The target was the chi subunit of DNA polymerase III from Gammaproteobacteria, part of the machinery that copies the bacterial chromosome. Its site ran from a helix bearing a tryptophan and acidic side chains into loops and a short strand.

The target sequence was: MNTNVMFYILEQEDTSADTLALVKLQACFQAAYYYRQNQSVFIYTQDQNQAHAIDELLWSFEPDSFVPHNLVGEGPKSGAAVEISWQRPMNRRPILINLTSTVPNFAHQFSQIVDFVPSDEQLKQLARERYKSYRQLGFKVDNQKINQTLNADQVADDAINK

The starting design, a 76-residue minibinder, was: YLEDLERRFVKIAGDDKFASRNFSRLAKSVAEGKGLSQAALLAQAQFIRDYVGDMPKELTELVDMLMDYIRENIPN

Predicted structure:
């Protein structure tokens, strides 16, 4: 299996938006991107609350379209194009979006992994540890910077209503 | 009206939390009118409609009523 990992690096020049909210929104944009490429996505979250937050955000983050999704264990029998869980996946999918602090032991099942480097120093250190772990597993790891100003403009008014 | 549709849907959907939660979320989005286009709302409704298609037909009828409301009240 030849697994590729892309780290998206969040640069925050302005602290107007919550770092975790930016990560959640970017995860939704990545899920939508792969959905439009006709590829199934699994979003892996740190805990149940994060899974429910992603489920809710996917409902409303794009005003002109809808990305079909469900929490694992619910929804259509074979699952929607995007499934979300804080537990291991119940089926095979090509795309993993990793929102957890570690590399899951099922990472090798995916052909493409999406990960993030938040601006917070402690979270950056965890991301560096994930980077090392992906490389130790033999995955090809790349990175790309994301302008936080663009993310803040897309997020601020509607993204999270909790 | 939307609250009545939601109440009726949830009662008939019974133990199916996915159906109930998504219908309620859609009805709330329609009532609050916050930025979602008619096309996006109808796509969400169609997803729910397909999901409940093998359940009591009253559920698809309620989704159809919500879709009609969306077409009549949410601009393109």
């Amino acid at each position: 299996m030849n697994t590729n990992v892309m780290f998206y690096i969040l640069e925050q020049e302005d602290t107007s938006a919550d770092t975790l909210a930016l990560v959640k929104l970017q995860a939704c944009f990545q899920a939508a991107y792969y959905y439009r490429q006709n590829q199934s996505v699994f979003i892996y979250t740190q805990d149940q609350n994060q899974a429910h937050a992603i489920d809710e955000l996917l409902w409303s983050f794009e005003p002109d379209s809808f990305v079909p999704h469900n929490l694992v264990g619910e929804g259509p029998k074979s699952g929607a194009a995007v499934e979300i869980s804080w537990q291991r996946p119940m089926n095979r999918r090509p795309i993993l979006i990793n929102l957890t602090s570690t590399v899951p032991n099922f990472a090798h099942q995916f052909s493409q992994i999406v990960d993030f480097v938040p601006s917070d120093e402690q979270l950056k250190q965890l991301a560096r540890e994930r980077y090392k772990s992906y490389r130790q597993l033999g995955f090809k790891v790349d990175n790309q910077k994301i302008n936080q100003t663009l993310n803040a403009d897309q997020v601020a008014d509607d993204a999270i209503n909790k | 009206y939307l609250e009545d549709l939601e109440r009726r849907f949830v009662k008939i959907a019974g133990d199916d939390k996915f159906a109930s939660r998504n219908f309620s979320r859609l009805a709330k989005s329609v009532a609050e009118g916050k930025g979602l286009s008619q096309a996006a709302l109808l796509a969400q409704a169609q997803f729910i409609r397909d999901y409940v298609g093998d359940m009591p037909k009253e559920l698809t009828e309620l989704v159809d009523m919500l879709m009609d409301y969306i077409r009549e009240n949410i601009p393109n």

The binder approached the site with its second and third helices and the loop between them. Every structure and outcome here was a computed estimate, and none was measured at the bench. Each round mutated the running best, initially the starting design, and only improvements were carried forward.

Round 1, F18I+R21M+F47I, was strongly disfavored by the calculation. The binder's Phe18 had rested against target Asn70 and Glu74 through Pro76, its Arg21 had formed salt bridges with Asp55 and Glu74, and its Phe47 had lain against Phe66, Pro68, Pro76 and Ala80. Without those rings and that charge, the variant could not be placed reliably, although no single mutation could be blamed.

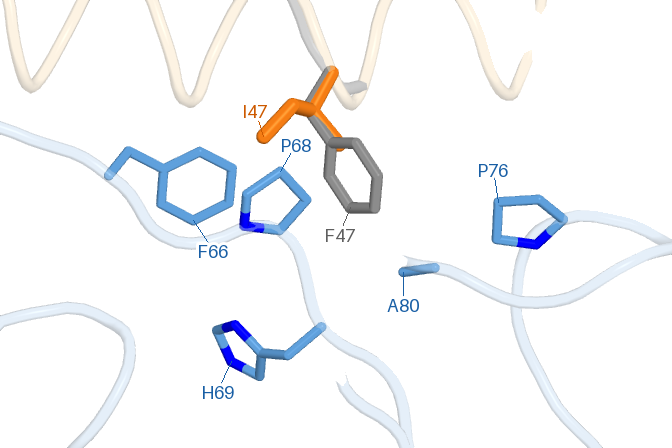
F47I is overlaid on the earlier pose near target Phe66, Pro68 and Pro76, with the old side chain gray, the new one orange and target residues blue. In every panel, a dashed line is a polar contact in that particular model; the description keeps to bonds found in a majority of the models.

Round 2, S29W, was predicted to boost binding. On the binder's second helix, serine had only grazed target Trp59, whereas tryptophan lay against both Trp59 and Ser60. The extra buried surface plausibly outweighed the loss of binder Arg25's salt bridge to Asp55. This became the running best.

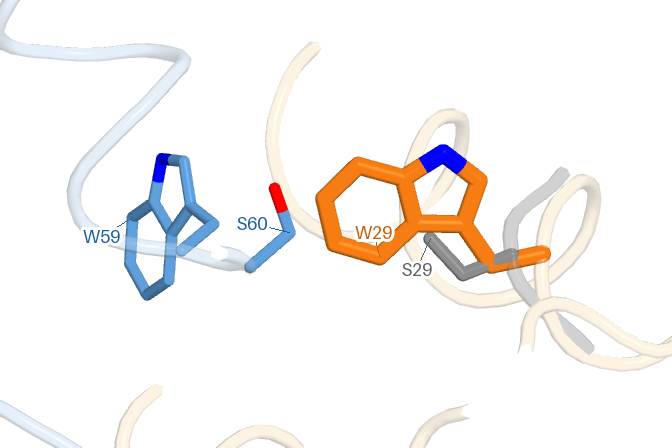
S29W is shown beside target Trp59 and Ser60.

In round 3, the calculation strongly disfavored R25M+L36H+F47Q. Binder Arg25 had leaned on target Trp59, Leu36 on Ser60 and Pro63, and Phe47 on the patch around Phe66. No dependable pose emerged, perhaps because polar replacements at 36 and 47 suited those largely nonpolar contacts poorly.

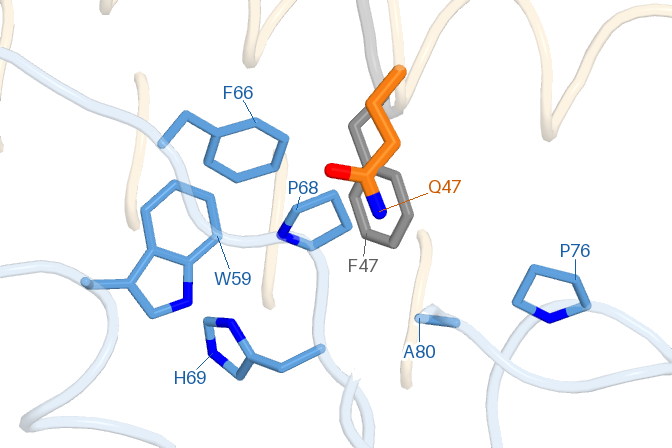
F47Q appears among target Trp59, Phe66, Pro68 and Pro76.

Round 4, F18Y+A43F+Q44I, was predicted to diminish binding sharply. The binder's Tyr18 gained a hydrogen bond to the backbone of target His69 but left Glu74 and Pro76. Its Phe43 touched Phe66, as alanine had, while Ile44 kept Phe66 but lost Trp59. Isoleucine's side chain could not supply glutamine's hydrogen bond to the Trp59 backbone, one possible cost among several.

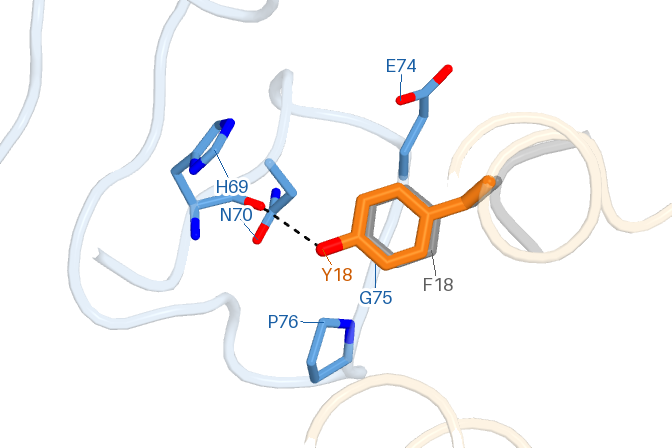
F18Y is shown with target His69, Asn70, Gly75 and Pro76.

Round 5 brought N22L+L36G+F47R, which the calculation heavily disfavored. Binder Asn22 had touched target Trp59, and Leu36 had covered Ser60 and Pro63. Glycine removed that cover, and arginine put a charge where Phe47 had met nonpolar surface. Either might have hurt, but there was no trustworthy complex to inspect.

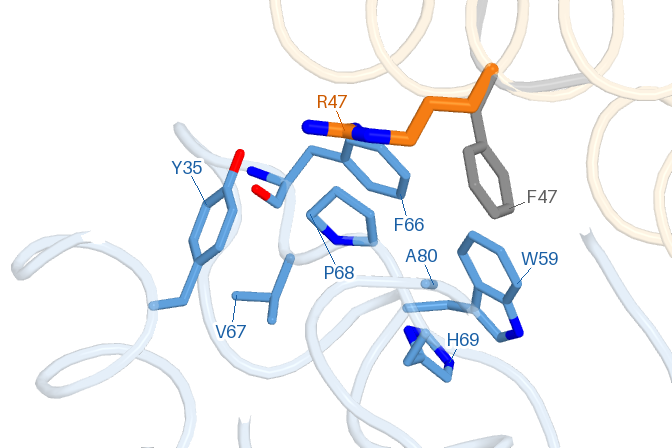
F47R is overlaid on the earlier pose near target Trp59, Phe66 and Pro68.

Round 6 brought D4E+L36D+A40K, which the calculation favored. On the binder's third helix, Ala40 had touched only target Asp64 and Ser65. Lysine stretched along Glu62 through Phe66 and hydrogen bonded to the backbones of Trp59 and Glu62, so a long, positive side chain seemed well suited to this acidic loop. Meanwhile, binder Asp36 only brushed Pro63, position 4 stayed off the interface, and Arg25 gained salt bridges to target Asp55 and Glu56. The credit could not be divided, and all three mutations entered the running best.

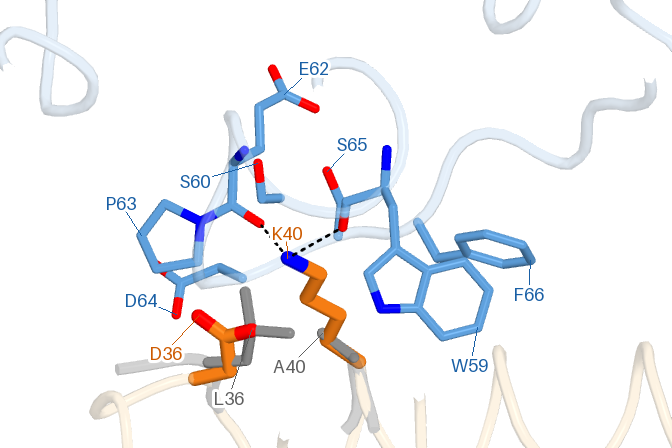
A40K and L36D appear beside target Trp59, Ser60 and Glu62 through Phe66.

Round 7, W29S+K40A+G53K, was predicted to diminish binding greatly. Binder Ser29 gave up target Ser60, Ala40 lost lysine's backbone hydrogen bonds, and Lys53 found no lasting partner. The binder's Gln44 also lost its bond to Trp59, suggesting a looser hold where the target's helix turned into loop.

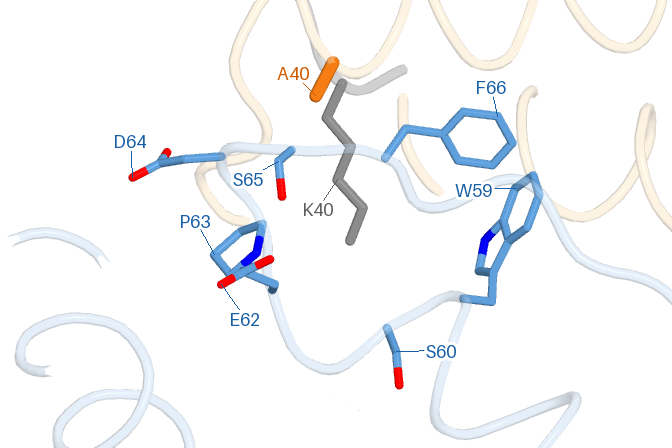
K40A is shown against target Trp59 and Glu62 through Phe66.

Round 8, S20V+S37T+G53K, left predicted binding about the same and was not kept. Binder positions 20 and 53 made no sustained contact. Thr37 preserved serine's contact with target Asp64 and its hydrogen bond to Pro63, which joined backbone to backbone and so presumably tolerated a similar side chain.

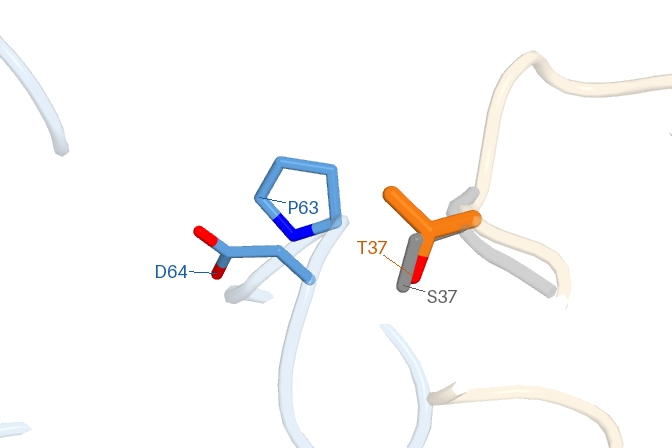
S37T sits beside target Pro63 and Asp64.

In round 9, N22W+D36W+S37M was strongly disfavored by the calculation. Binder Trp22 reached target Trp59, Phe66 and His69, and Trp36 covered Ser60 and Pro63, where their predecessors had made only glancing contact. Met37 kept the backbone bond to Pro63. However, binder Gln44 lost its hydrogen bond to Trp59, and Lys40 shifted its contacts. The added bulk may have disturbed the existing fit.

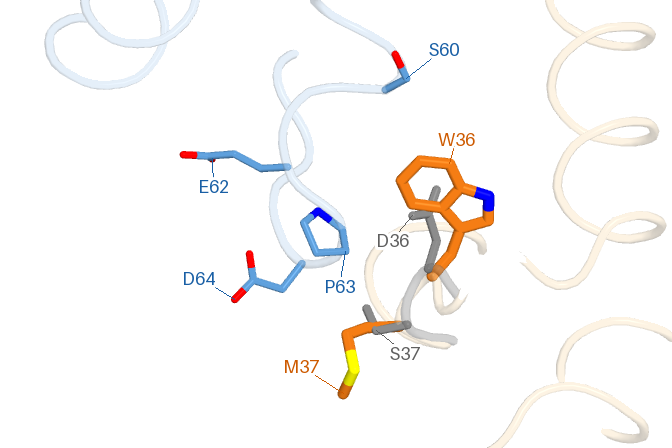
S37M and D36W appear near target Ser60, Pro63 and Asp64.

Round 10, T60S, made no appreciable difference to the calculation, and the running best stood. Neither threonine nor serine at this position on the binder's fourth helix engaged the target.

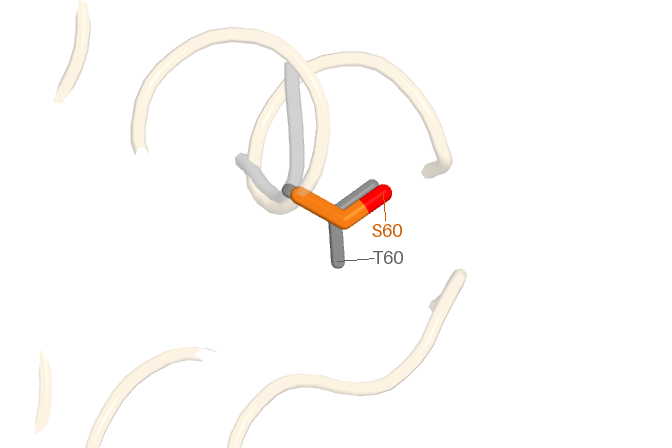
T60S is shown with no target residue near enough to draw.

Round 11, F18R, was predicted to diminish binding severely. This mutation alone left the binder without a reliable placement. Its phenylalanine had lain against target Asn70, Glu74, Gly75 and Pro76, a surface that apparently preferred a flat, nonpolar ring to a flexible cation, despite the glutamate.

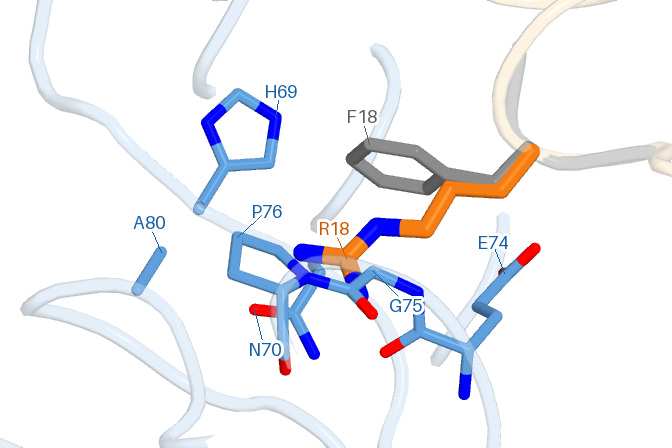
F18R is overlaid on the earlier pose near target Asn70 and Glu74 through Pro76.

The calculation strongly disfavored round 12, L26A+D36L+K40A. Binder Leu36 regained target Ser60 and Pro63, but Ala26 lost Trp59, and Ala40 retreated to Asp64 and Ser65 without lysine's hydrogen bonds. Restoring the leucine evidently could not make up for shortening the other two side chains.

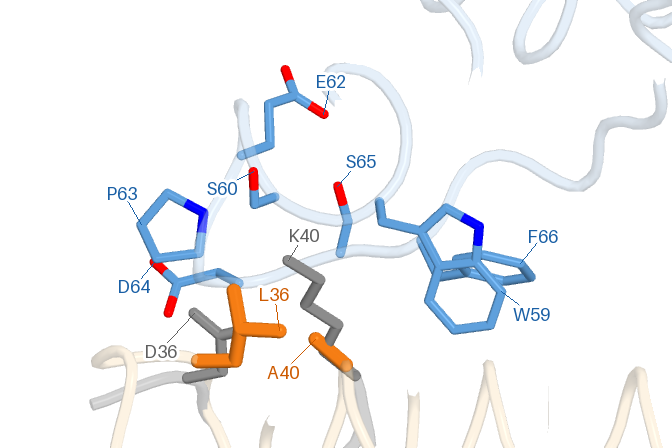
K40A and D36L are shown with target Ser60 and Glu62 through Phe66.

Round 13, Q44Y, was predicted to diminish binding. Tyrosine still lay against target Trp59 and Phe66 but lacked glutamine's hydrogen bond to the Trp59 backbone. Binder Leu26 also slipped off Trp59, and Lys40 no longer rested on Glu62. A well-placed amide seemed more useful here than a larger ring.

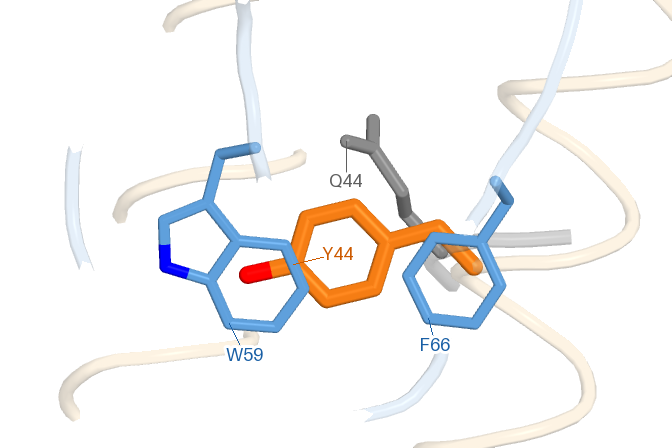
Q44Y appears beside target Trp59 and Phe66.

In round 14, Y51T was disfavored by the calculation. On the binder's third helix, tyrosine had covered target Gly75 and Pro76, whereas threonine scarcely reached Pro76. Binder Ala43 also lost Phe66. The short, branched side chain probably could not replace a ring lying across that loop.

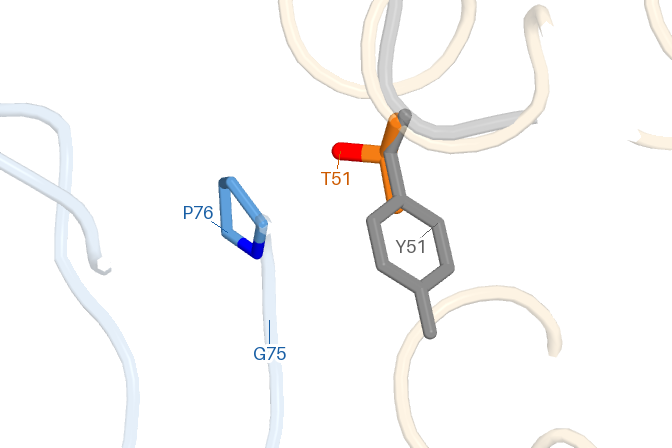
Y51T is shown near target Gly75 and Pro76.

Round 15, L26S+A43L+Y51H, left predicted binding essentially unchanged and was not carried forward. Binder Ser26 largely withdrew from target Trp59, Leu43 kept alanine's contact with Phe66, and His51 retained Gly75 but not Pro76. Histidine's ring may have preserved enough of tyrosine's role, although the mutations could also have offset one another.

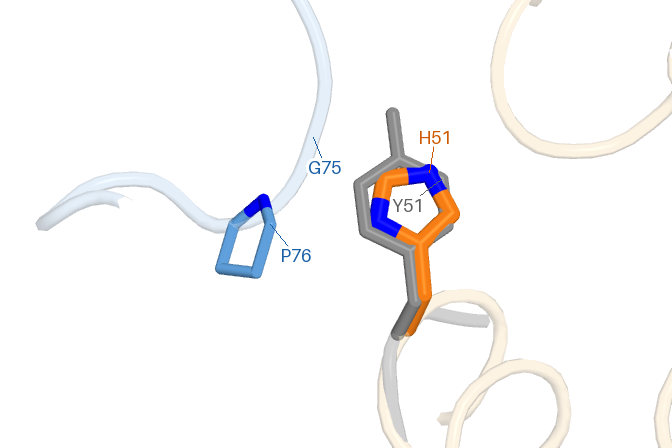
Y51H sits near target Gly75 and Pro76.

Round 16, F18N, was heavily disfavored by the calculation. With a small polar amide replacing the ring that had met target Asn70 and Glu74 through Pro76, no convincing complex formed. As with arginine, the likely cost was the loss of broad, nonpolar contact.

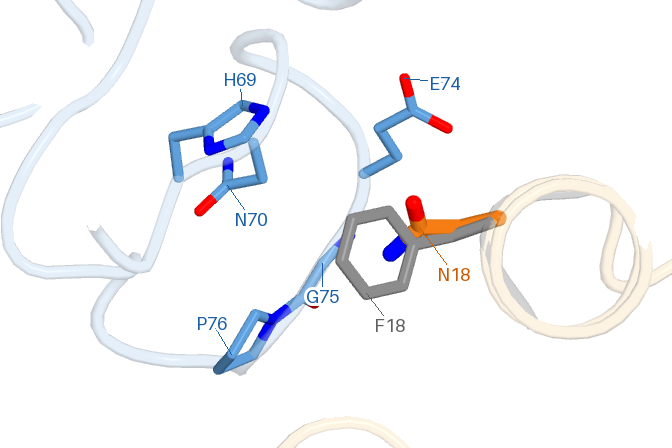
F18N is overlaid on the earlier pose beside target Asn70, Gly75 and Pro76.

Round 17, N22I+L26Y+Q44Y, was predicted to diminish binding markedly. All three mutations reduced contact with target Trp59: binder Ile22 lost a glancing touch, Tyr26 only skimmed the residue that leucine had rested on, and Tyr44 again lacked the backbone hydrogen bond. Binder Phe18 also lost Pro76. Larger or greasier side chains had not produced a closer modelled fit.

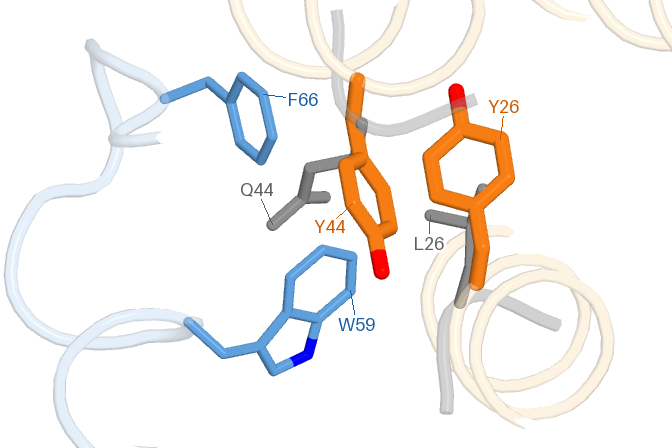
Q44Y and L26Y appear with target Trp59 and Phe66.

Round 18, I12V+W29S+D36N, was predicted to boost binding and became the running best. Binder position 12 stayed off the interface, Ser29 traded tryptophan's contact with target Ser60 for a light touch on Trp59, and Asn36 brushed Glu62 as well as Pro63. These contacts did not explain the gain. Removing a negative charge beside an acidic loop might have helped, but that mutation was not tested alone.

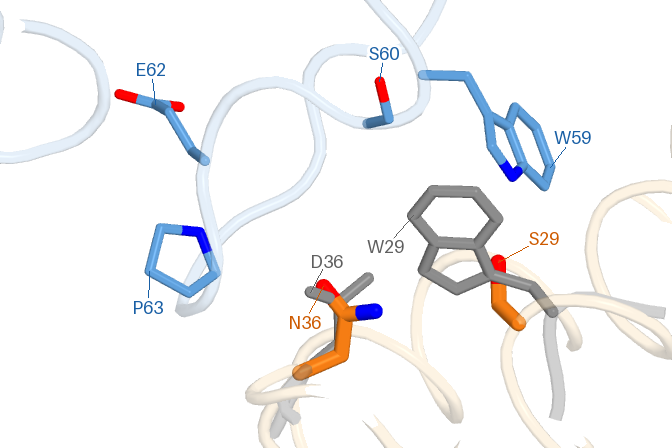
W29S and D36N are shown near target Trp59, Ser60, Glu62 and Pro63.

Round 19, R21F+K40I+Y51G, was strongly disfavored by the calculation. Binder Phe21 could not form arginine's salt bridges to target Asp55 and Glu74, Ile40 kept only Asp64 and Ser65, and Gly51 hardly reached Pro76. New hydrogen bonds appeared elsewhere, but apparently did not compensate for the lost charges and ring.

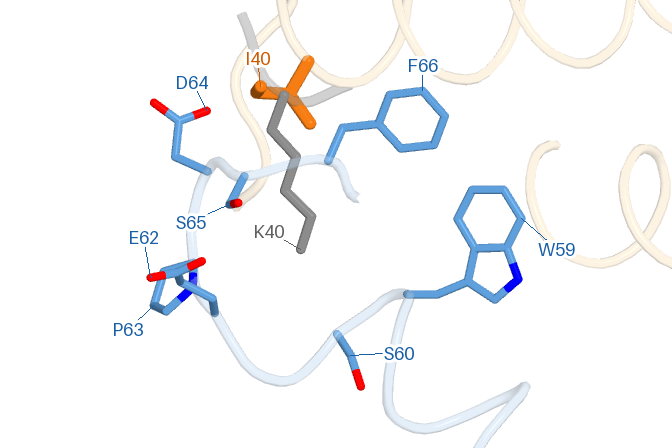
K40I appears beside target Glu62 through Phe66.

The overall best was therefore the design from round 18, which the calculation strongly favored over the start and placed on the target with confidence. It carried D4E+I12V+L36N+A40K, with position 29 back at serine.

Its sequence was: YLEELERRFVKVAGDDKFASRNFSRLAKSVAEGKGNSQAKLLAQAQFIRDYVGDMPKELTELVDMLMDYIRENIPN

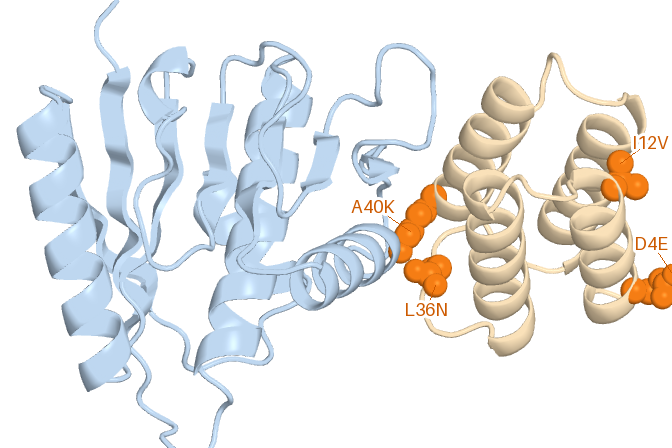
The whole final complex shows the target in pale blue and the binder in pale orange, with side chains that differ from the start as orange spheres.

Taken together, the predictions favored a binder with aromatic rings facing the target's loops. The clearest case was binder Phe18, against target Asn70 and Glu74 through Pro76. Position 51 did better with tyrosine than threonine over Gly75 and Pro76, and accepted histidine in combination. Binder Phe47, against Phe66, Pro68 and Ala80, also looked important, though it was never mutated alone.

Around those rings, the predictions favored specific polar contacts: binder Gln44 bonded to the target's Trp59 backbone, Lys40 along the acidic loop, serine or threonine at 37 with its backbone paired to Pro63, and Arg21 and Arg25 facing Asp55, Glu56 and Glu74. Support for the positive residues, and for neutral asparagine at 36, came only from combined mutations. Tryptophan at 29 helped in one setting but was dispensable later.

The changes to avoid, by these predictions, were charged or small polar replacements for the interface phenylalanines, nonpolar replacements for Lys40, and added bulk around target Trp59 that cost the binder's Gln44 its hydrogen bond.